User: The target is a DUF1918 domain-containing protein from Nocardiaceae.

Target sequence: MHAEPGDWLVVKGTIVDTPDDVGQIVEVRQADGGTPYRVRWLRNDHEALLFPGPDAHVVTAADKLKADSHEQSRIAELQQAIARQPQARRA

Starting nanobody, numbered sequentially along the chain: EVQLVESGGGVVQPGGSLRLSCVASRITFSTLYMAWYRQTPGNQRDWLATIYPNGAAYYADSVKGRFTVSRDNAKNTVYLQMNSLRPEDTALYYCRDLTYNYWGQGTLVTVSS

Here is the predicted structure of the unmutated complex.
Amino acid sequence: MHAEPGDWLVVKGTIVDTPDDVGQIVEVRQADGGTPYRVRWLRNDHEALLFPGPDAHVVTAADKLKADSHEQSRIAELQQAIARQPQARRA
Amino acid sequence: EVQLVESGGGVVQPGGSLRLSCVASRITFSTLYMAWYRQTPGNQRDWLATIYPNGAAYYADSVKGRFTVSRDNAKNTVYLQMNSLRPEDTALYYCRDLTYNYWGQGTLVTVSS
Repeated sequence: MHAEPGDWLVVKGTIVDTPDDVGQIVEVRQADGGTPYRVRWLRNDHEALLFPGPDAHVVTAADKLKADSHEQSRIAELQQAIARQPQARRA
Repeated sequence: EVQLVESGGGVVQPGGSLRLSCVASRITFSTLYMAWYRQTPGNQRDWLATIYPNGAAYYADSVKGRFTVSRDNAKNTVYLQMNSLRPEDTALYYCRDLTYNYWGQGTLVTVSS
């Protein structure tokens, strides 16, 4: 597992309908990006030192930004499509 | 330029309710982890609640059961419904984007008896 400060740690919920646990990695002590990480959890604003288990994965800051930009483009296209539809239905 | 703008603050008696709003502009809202904080003079901002992009919500023990965070992605808005307000809830309330670390300007809530 490799991470840098600013990356995201996502821990999958183990029970159906349990949300993922999401934290921001605020410190990485190993030069190679290895564990442990100091993580600030979004669910309680608490920092803890963590050796992540197999149910955890890292999302890099760059990948998060790319995914967010893609989602914004998709939403803008849907909003524009909805705005164009009302007149066509009347015809 | 990203902006987060809070509104809905005001003066209310103990036991009353208020609903705060935070509207985001010039940012991809639907993917953001959003939070509410509050601050009293001379103190650090205290975390109150977090809401995930999918609507999952988490609360500080001090407000659990009284406050409800929600979001409307179509309106780029996050809400804080505050019920059973107490004088100790008097504070400046901030919304925060936890994804990219933007803050709003704050809206004042005063609970006085």

All structures and binding effects here are predictions, and none of these binders has been made or tested.

Is Y52N predicted to be good or bad for binding?

Expert: Bad. The binder's Y52, in CDR2, lies against target V22 and hydrogen-bonds to the backbone of D20 and V22. With asparagine, no reliable binding pose emerges. The shorter side chain probably cannot replace the ring's reach and packing surface.

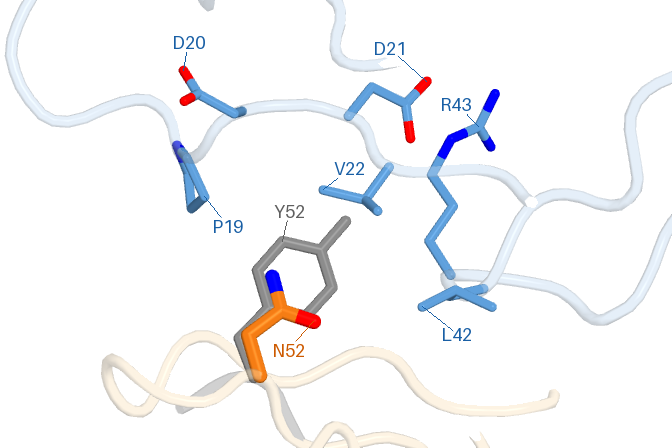
Y52N overlaid on the earlier pose near target D20 and V22, with the old side chain gray, the new one orange and target residues blue. Only one of the repeated predictions is pictured each time, with dashes for its possible hydrogen bonds; a bond that most other predictions lack is treated as absent in the text.

User: True or false: with F29K, the nanobody is expected to bind less well than the starting design.

Expert: True, and its placement becomes uncertain. F29, in CDR1, has no stable contact with the target, so the contacts don't explain this. Phenylalanine here often supports the loop from within, a role a charged lysine would fill poorly.

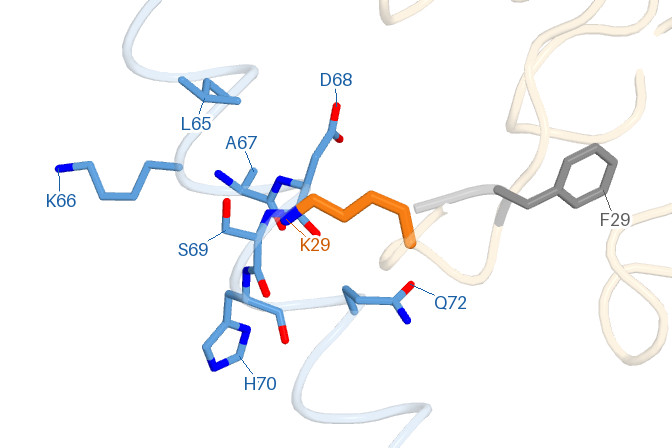
F29K overlaid on the earlier pose, with target L65, D68 and Q72.

User: Is the Y52W variant predicted to be a stronger binder or a weaker one?

Expert: A weaker one, with no dependable pose. Tryptophan is aromatic but bulkier, and lacks the hydroxyl that can bond to the target backbone at D20 and V22. A ring alone seems insufficient.

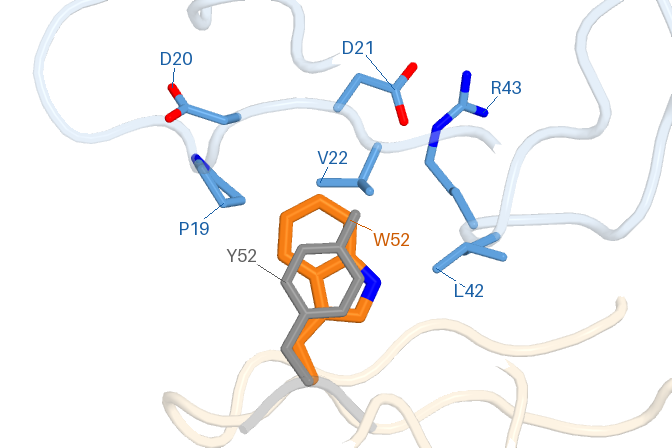
Y52W beside target D20, V22 and L42.

User: Good or bad for predicted binding: Y58W?

Expert: Good. In CDR2, Y58 rests against target R43. Tryptophan keeps that contact and also reaches target P19, and the broader ring's coverage of proline plausibly explains the gain. This variant becomes the current lead.

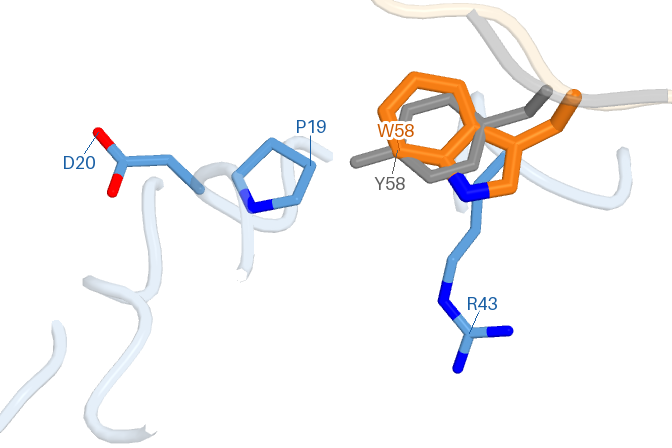
Y58W with target P19, D20 and R43.

User: True or false: adding T31V+T99V leaves modelled binding weaker than the current lead's.

Expert: True. In CDR1, T31 hydrogen-bonds to target D68 and, through a backbone bond, K64, while V31 only packs against D68 and S69. In CDR3, position 99 trades target K64 for W8. The binder's Y100 also loses its hydrogen bond to D68, and a new salt bridge from binder R96 to target D45 apparently cannot compensate.

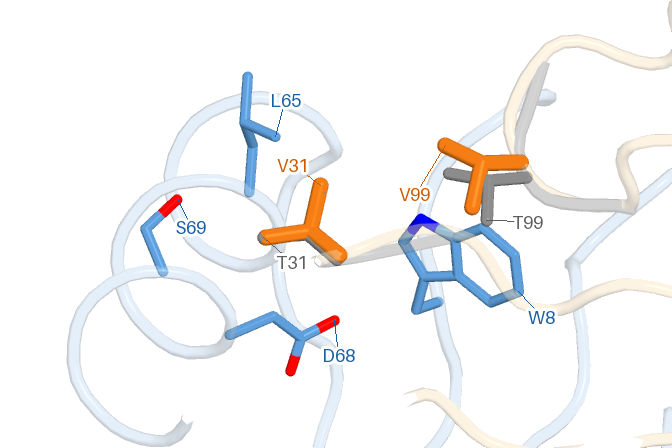
T31V+T99V with target W8, D68 and S69, the old binder overlaid on the new pose.

User: Which should I expect from T28Y+Y33L+Y52W, a stronger binder than the current lead or a weaker one?

Expert: A far weaker one in the predictions, with no settled pose. In the lead's CDR1, T28 touches target Q72, and Y33 covers the hydrophobic V22 and L42. Leucine offers that patch less surface, but Y52W was already unfavorable alone, so the blame cannot be divided.

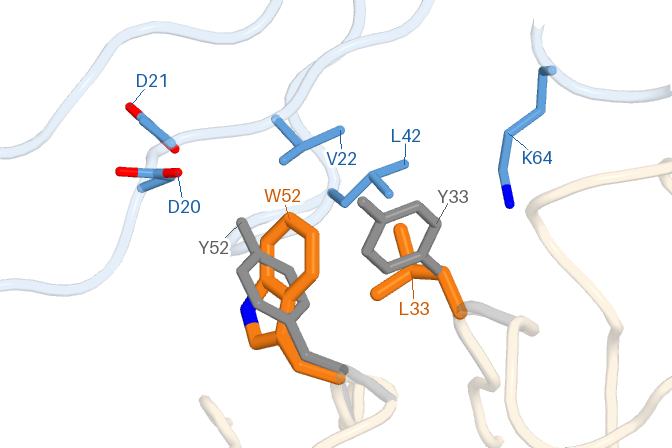
Y33L and Y52W overlaid on the earlier pose, near target V22 and L42.

User: Would T50L+Y52W be good or bad for binding?

Expert: Very bad, by prediction, and no clear pose forms. T50, in CDR2, packs against target L42 and hydrogen-bonds to its backbone. Leucine is larger and has no hydroxyl, which may add to the cost of Y52W.

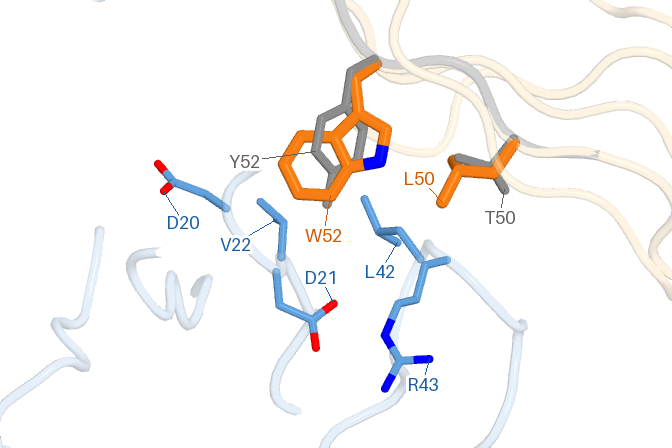
T50L+Y52W overlaid on the earlier pose, near target D20, V22 and L42.

User: True or false: T28G+N54S+A56Y is computed to bind less well than the current lead.

Expert: False; it is predicted to bind better and becomes the current lead. Position 28 swaps packing against target Q72 for a backbone hydrogen bond, which glycine's flexibility may allow. In CDR2, position 54 has no lasting target contact before or after, while Y56 offers target P19 a ring where alanine offered a methyl. No substitution can be credited individually.

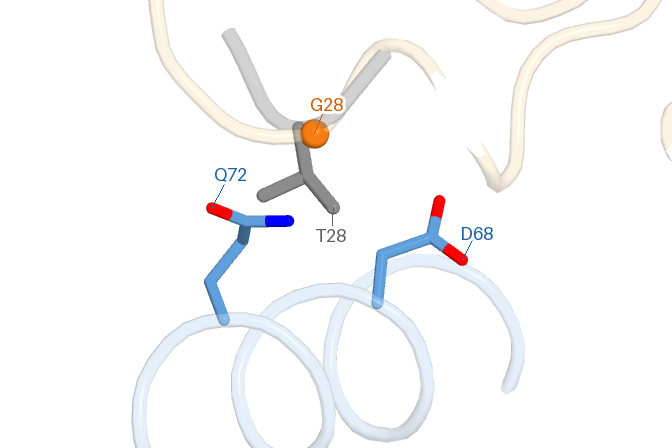
T28G with target D68 and Q72.

User: Stronger or weaker than the current lead in the predictions: T31R+Y52F+L98N?

Expert: Weaker, and the pose shifts. R31 touches target D68 but loses threonine's hydrogen bonds. F52, lacking the hydroxyl, drops the bonds to the target's D20 and V22 backbone and sits against P19 and R43. In CDR3, N98 replaces leucine's packing on target L42 with hydrogen bonds to R40 and L42. Framework residues Y37 and W47 also stop packing against target D45. The losses seem to outweigh the new contacts.

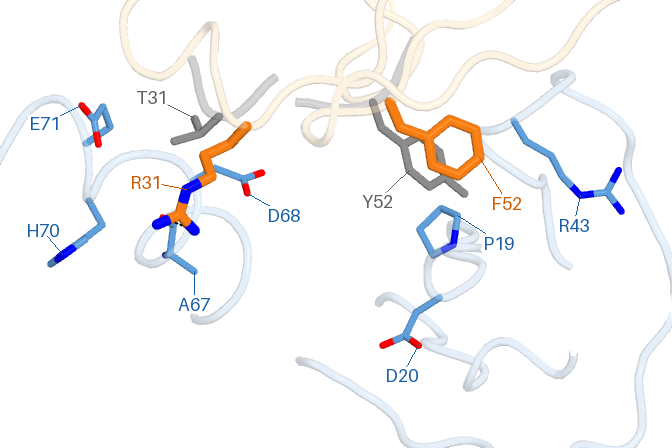
T31R and Y52F with target P19, R43 and D68.

User: Is T31H+Y33E+R96E expected to help or hurt binding?

Expert: It is predicted to hurt badly, leaving no credible pose. R96E removes a positive charge from CDR3 near target R40, which could ease repulsion. But Y33E puts a charge where a ring covered target W8, V22 and L42, and T31H disturbs the residue bonded to K64 and D68. Charge on that hydrophobic patch is one likely cost.

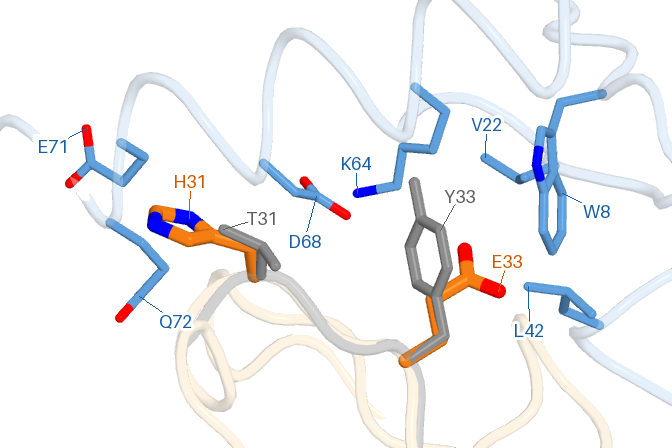
T31H and Y33E overlaid on the earlier pose, near target V22, L42 and D68.

User: True or false: with Y52R, predicted binding falls below the current lead's.

Expert: True, far below, and the pose is unresolved. Y52 here packs against target P19 and V22 and bonds to the D20 and V22 backbone. Arginine can donate hydrogen bonds, but its flexible, charged chain probably fits this surface less well than a rigid ring.

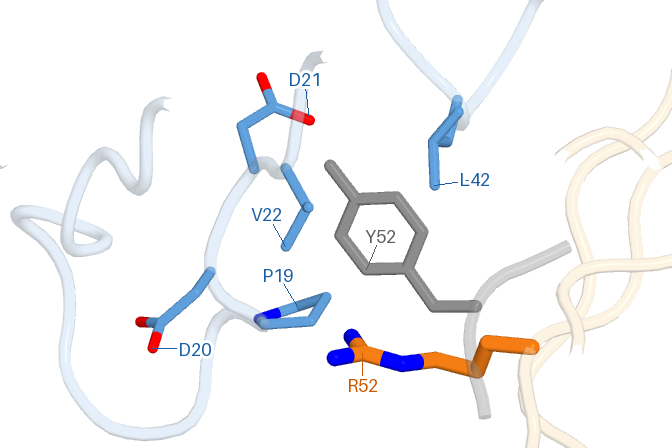
Y52R among target P19, D20 and V22.

User: Does Y33N+W58Y come out as a stronger or weaker binder than the current lead?

Expert: A much weaker one is predicted, without a trustworthy pose. W58Y reverses the earlier gain beside target P19 and R43, while Y33N leaves a small polar group to cover target W8, V22 and L42. The starting design held a pose with Y58, which casts suspicion on Y33N without isolating it.

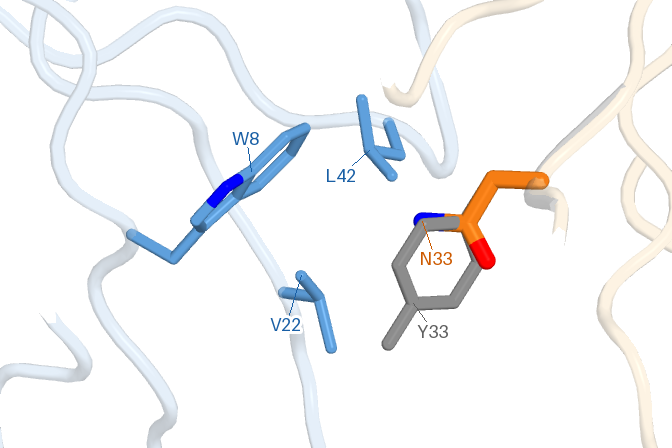
Y33N overlaid on the earlier pose, with target W8, V22 and L42.

User: Good or bad for modelled binding: S30R+T31I?

Expert: Good, and this becomes the current lead. S30 had no regular contact, whereas R30 lies against target Q72. I31 gives up threonine's hydrogen bonds to target K64 and D68 and only grazes Q72. The pose shifts: binder L32 now packs against target D68 and Q72, and binder Y33 leaves W8 and V22 and hydrogen-bonds to K64. Binder Y52 loses its bond to target V22. The gain may come from CDR1 settling differently on the target helix.

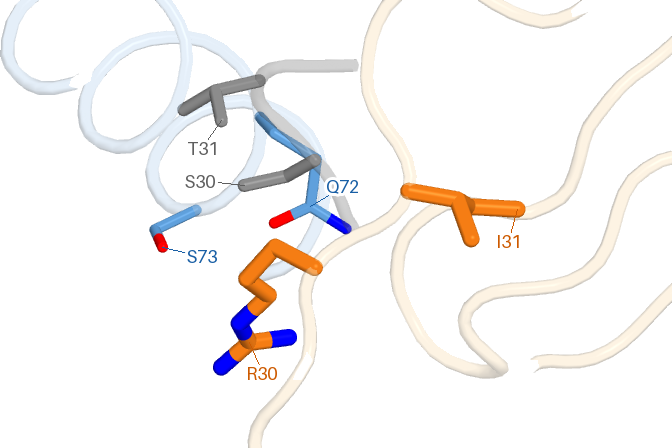
S30R+T31I with target Q72 and S73, the old binder overlaid on the new pose.

User: True or false: L32K+Y33W+Y100V is expected to weaken binding relative to the current lead.

Expert: True, greatly, and no convincing pose remains. Lysine might pair with target D68, but it replaces leucine's packing there and on Q72. Tryptophan adds bulk where Y33 fits against target L42, K64 and D68, and removes the hydroxyl available to K64. Y100 only brushes target L65, so the CDR1 changes are the likelier cause.

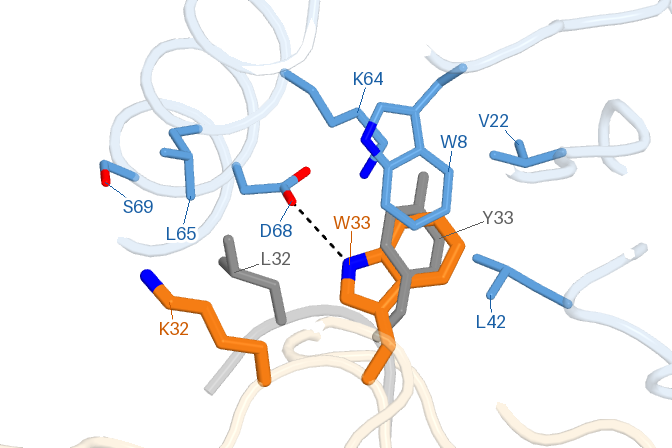
L32K and Y33W with target L42, K64 and D68.

User: Which better describes L32H+R96E+L98V in the predictions, stronger than the current lead or weaker?

Expert: Far weaker, with no well-defined pose. R96 now forms a salt bridge with target D45, so glutamate could repel D45 even while suiting nearby R40. Histidine changes the packing against target D68 and Q72, and valine shortens the side chain resting on L42. Any of these could contribute.

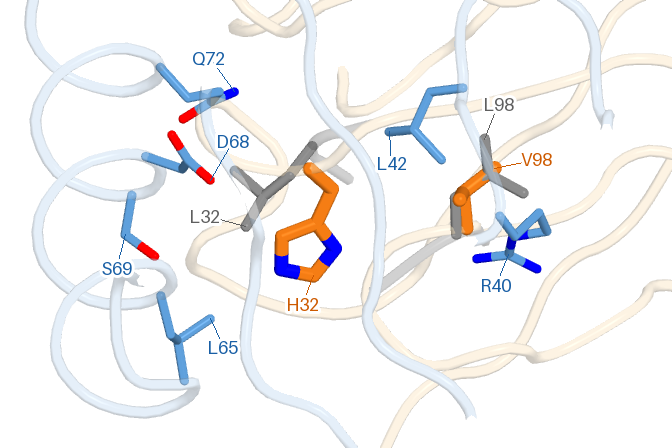
L32H and L98V overlaid on the earlier pose, near target R40, L42 and Q72.

User: On the current lead, is Y52R predicted to be good or bad for binding?

Expert: Bad, though this time a pose holds. Arginine keeps the contact with target P19 and the bond to the D20 backbone, but loses the packing on V22. Despite some new contacts elsewhere, binder W58 leaves target P19 and framework N73 loses target I75 and Q79. Tyrosine again appears the better fit.

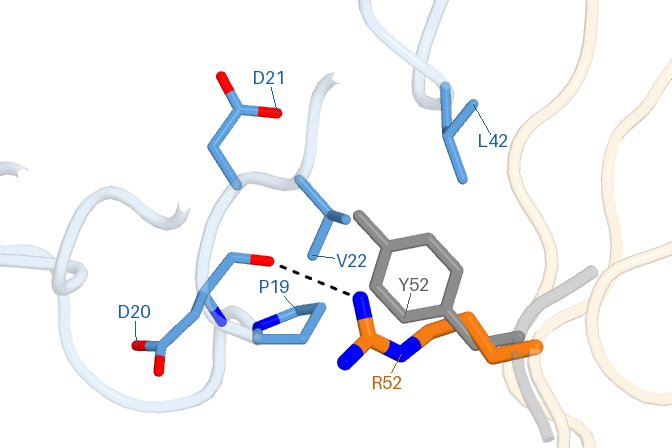
Y52R with target P19, D20 and V22.

User: Which design is best overall, and what does this target want from a binder?

Expert: The best carries T28G+S30R+T31I+N54S+A56Y+Y58W. It has a confidently modelled interface and is predicted to bind far better than the starting design.

Final sequence: EVQLVESGGGVVQPGGSLRLSCVASRIGFRILYMAWYRQTPGNQRDWLATIYPSGYAWYADSVKGRFTVSRDNAKNTVYLQMNSLRPEDTALYYCRDLTYNYWGQGTLVTVSS

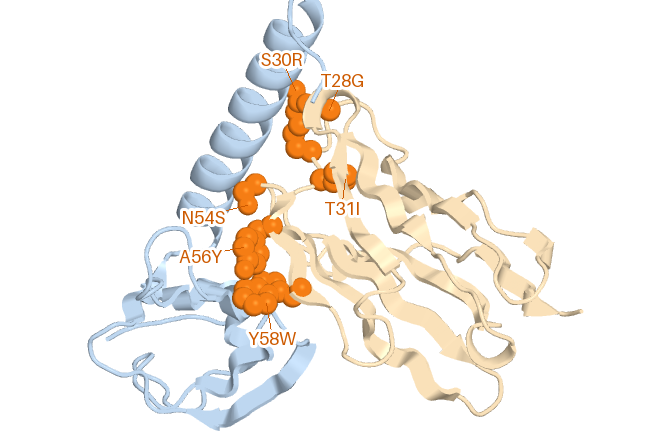
The final complex, with the target pale blue, the binder pale orange and side chains that differ from the start as orange spheres.

The predictions favor aromatic CDR2 side chains around target P19: tyrosine at 52, which also meets V22 and the D20 backbone, tryptophan at 58, which also covers R43, and possibly tyrosine at 56. Around target L42, they favor keeping Y33's ring, T50's small hydroxyl-bearing side chain and the hydrophobic L98.

Along the target's helices, the favored pose has binder R30 and L32 against Q72, Y33 bonded to K64, and framework N73 and A74 along the stretch from Q72 to Q80. Target D45 is met by the binder's aromatic Y37 and W47 and positive R96, while binder T99 and N101 hydrogen-bond to target Q24.

The predictions disfavor replacing binder Y52 with asparagine, tryptophan or arginine, and putting lysine at 29. Every variant that replaces Y33 or makes position 96 acidic also fares far worse, though those changes appear only in combinations.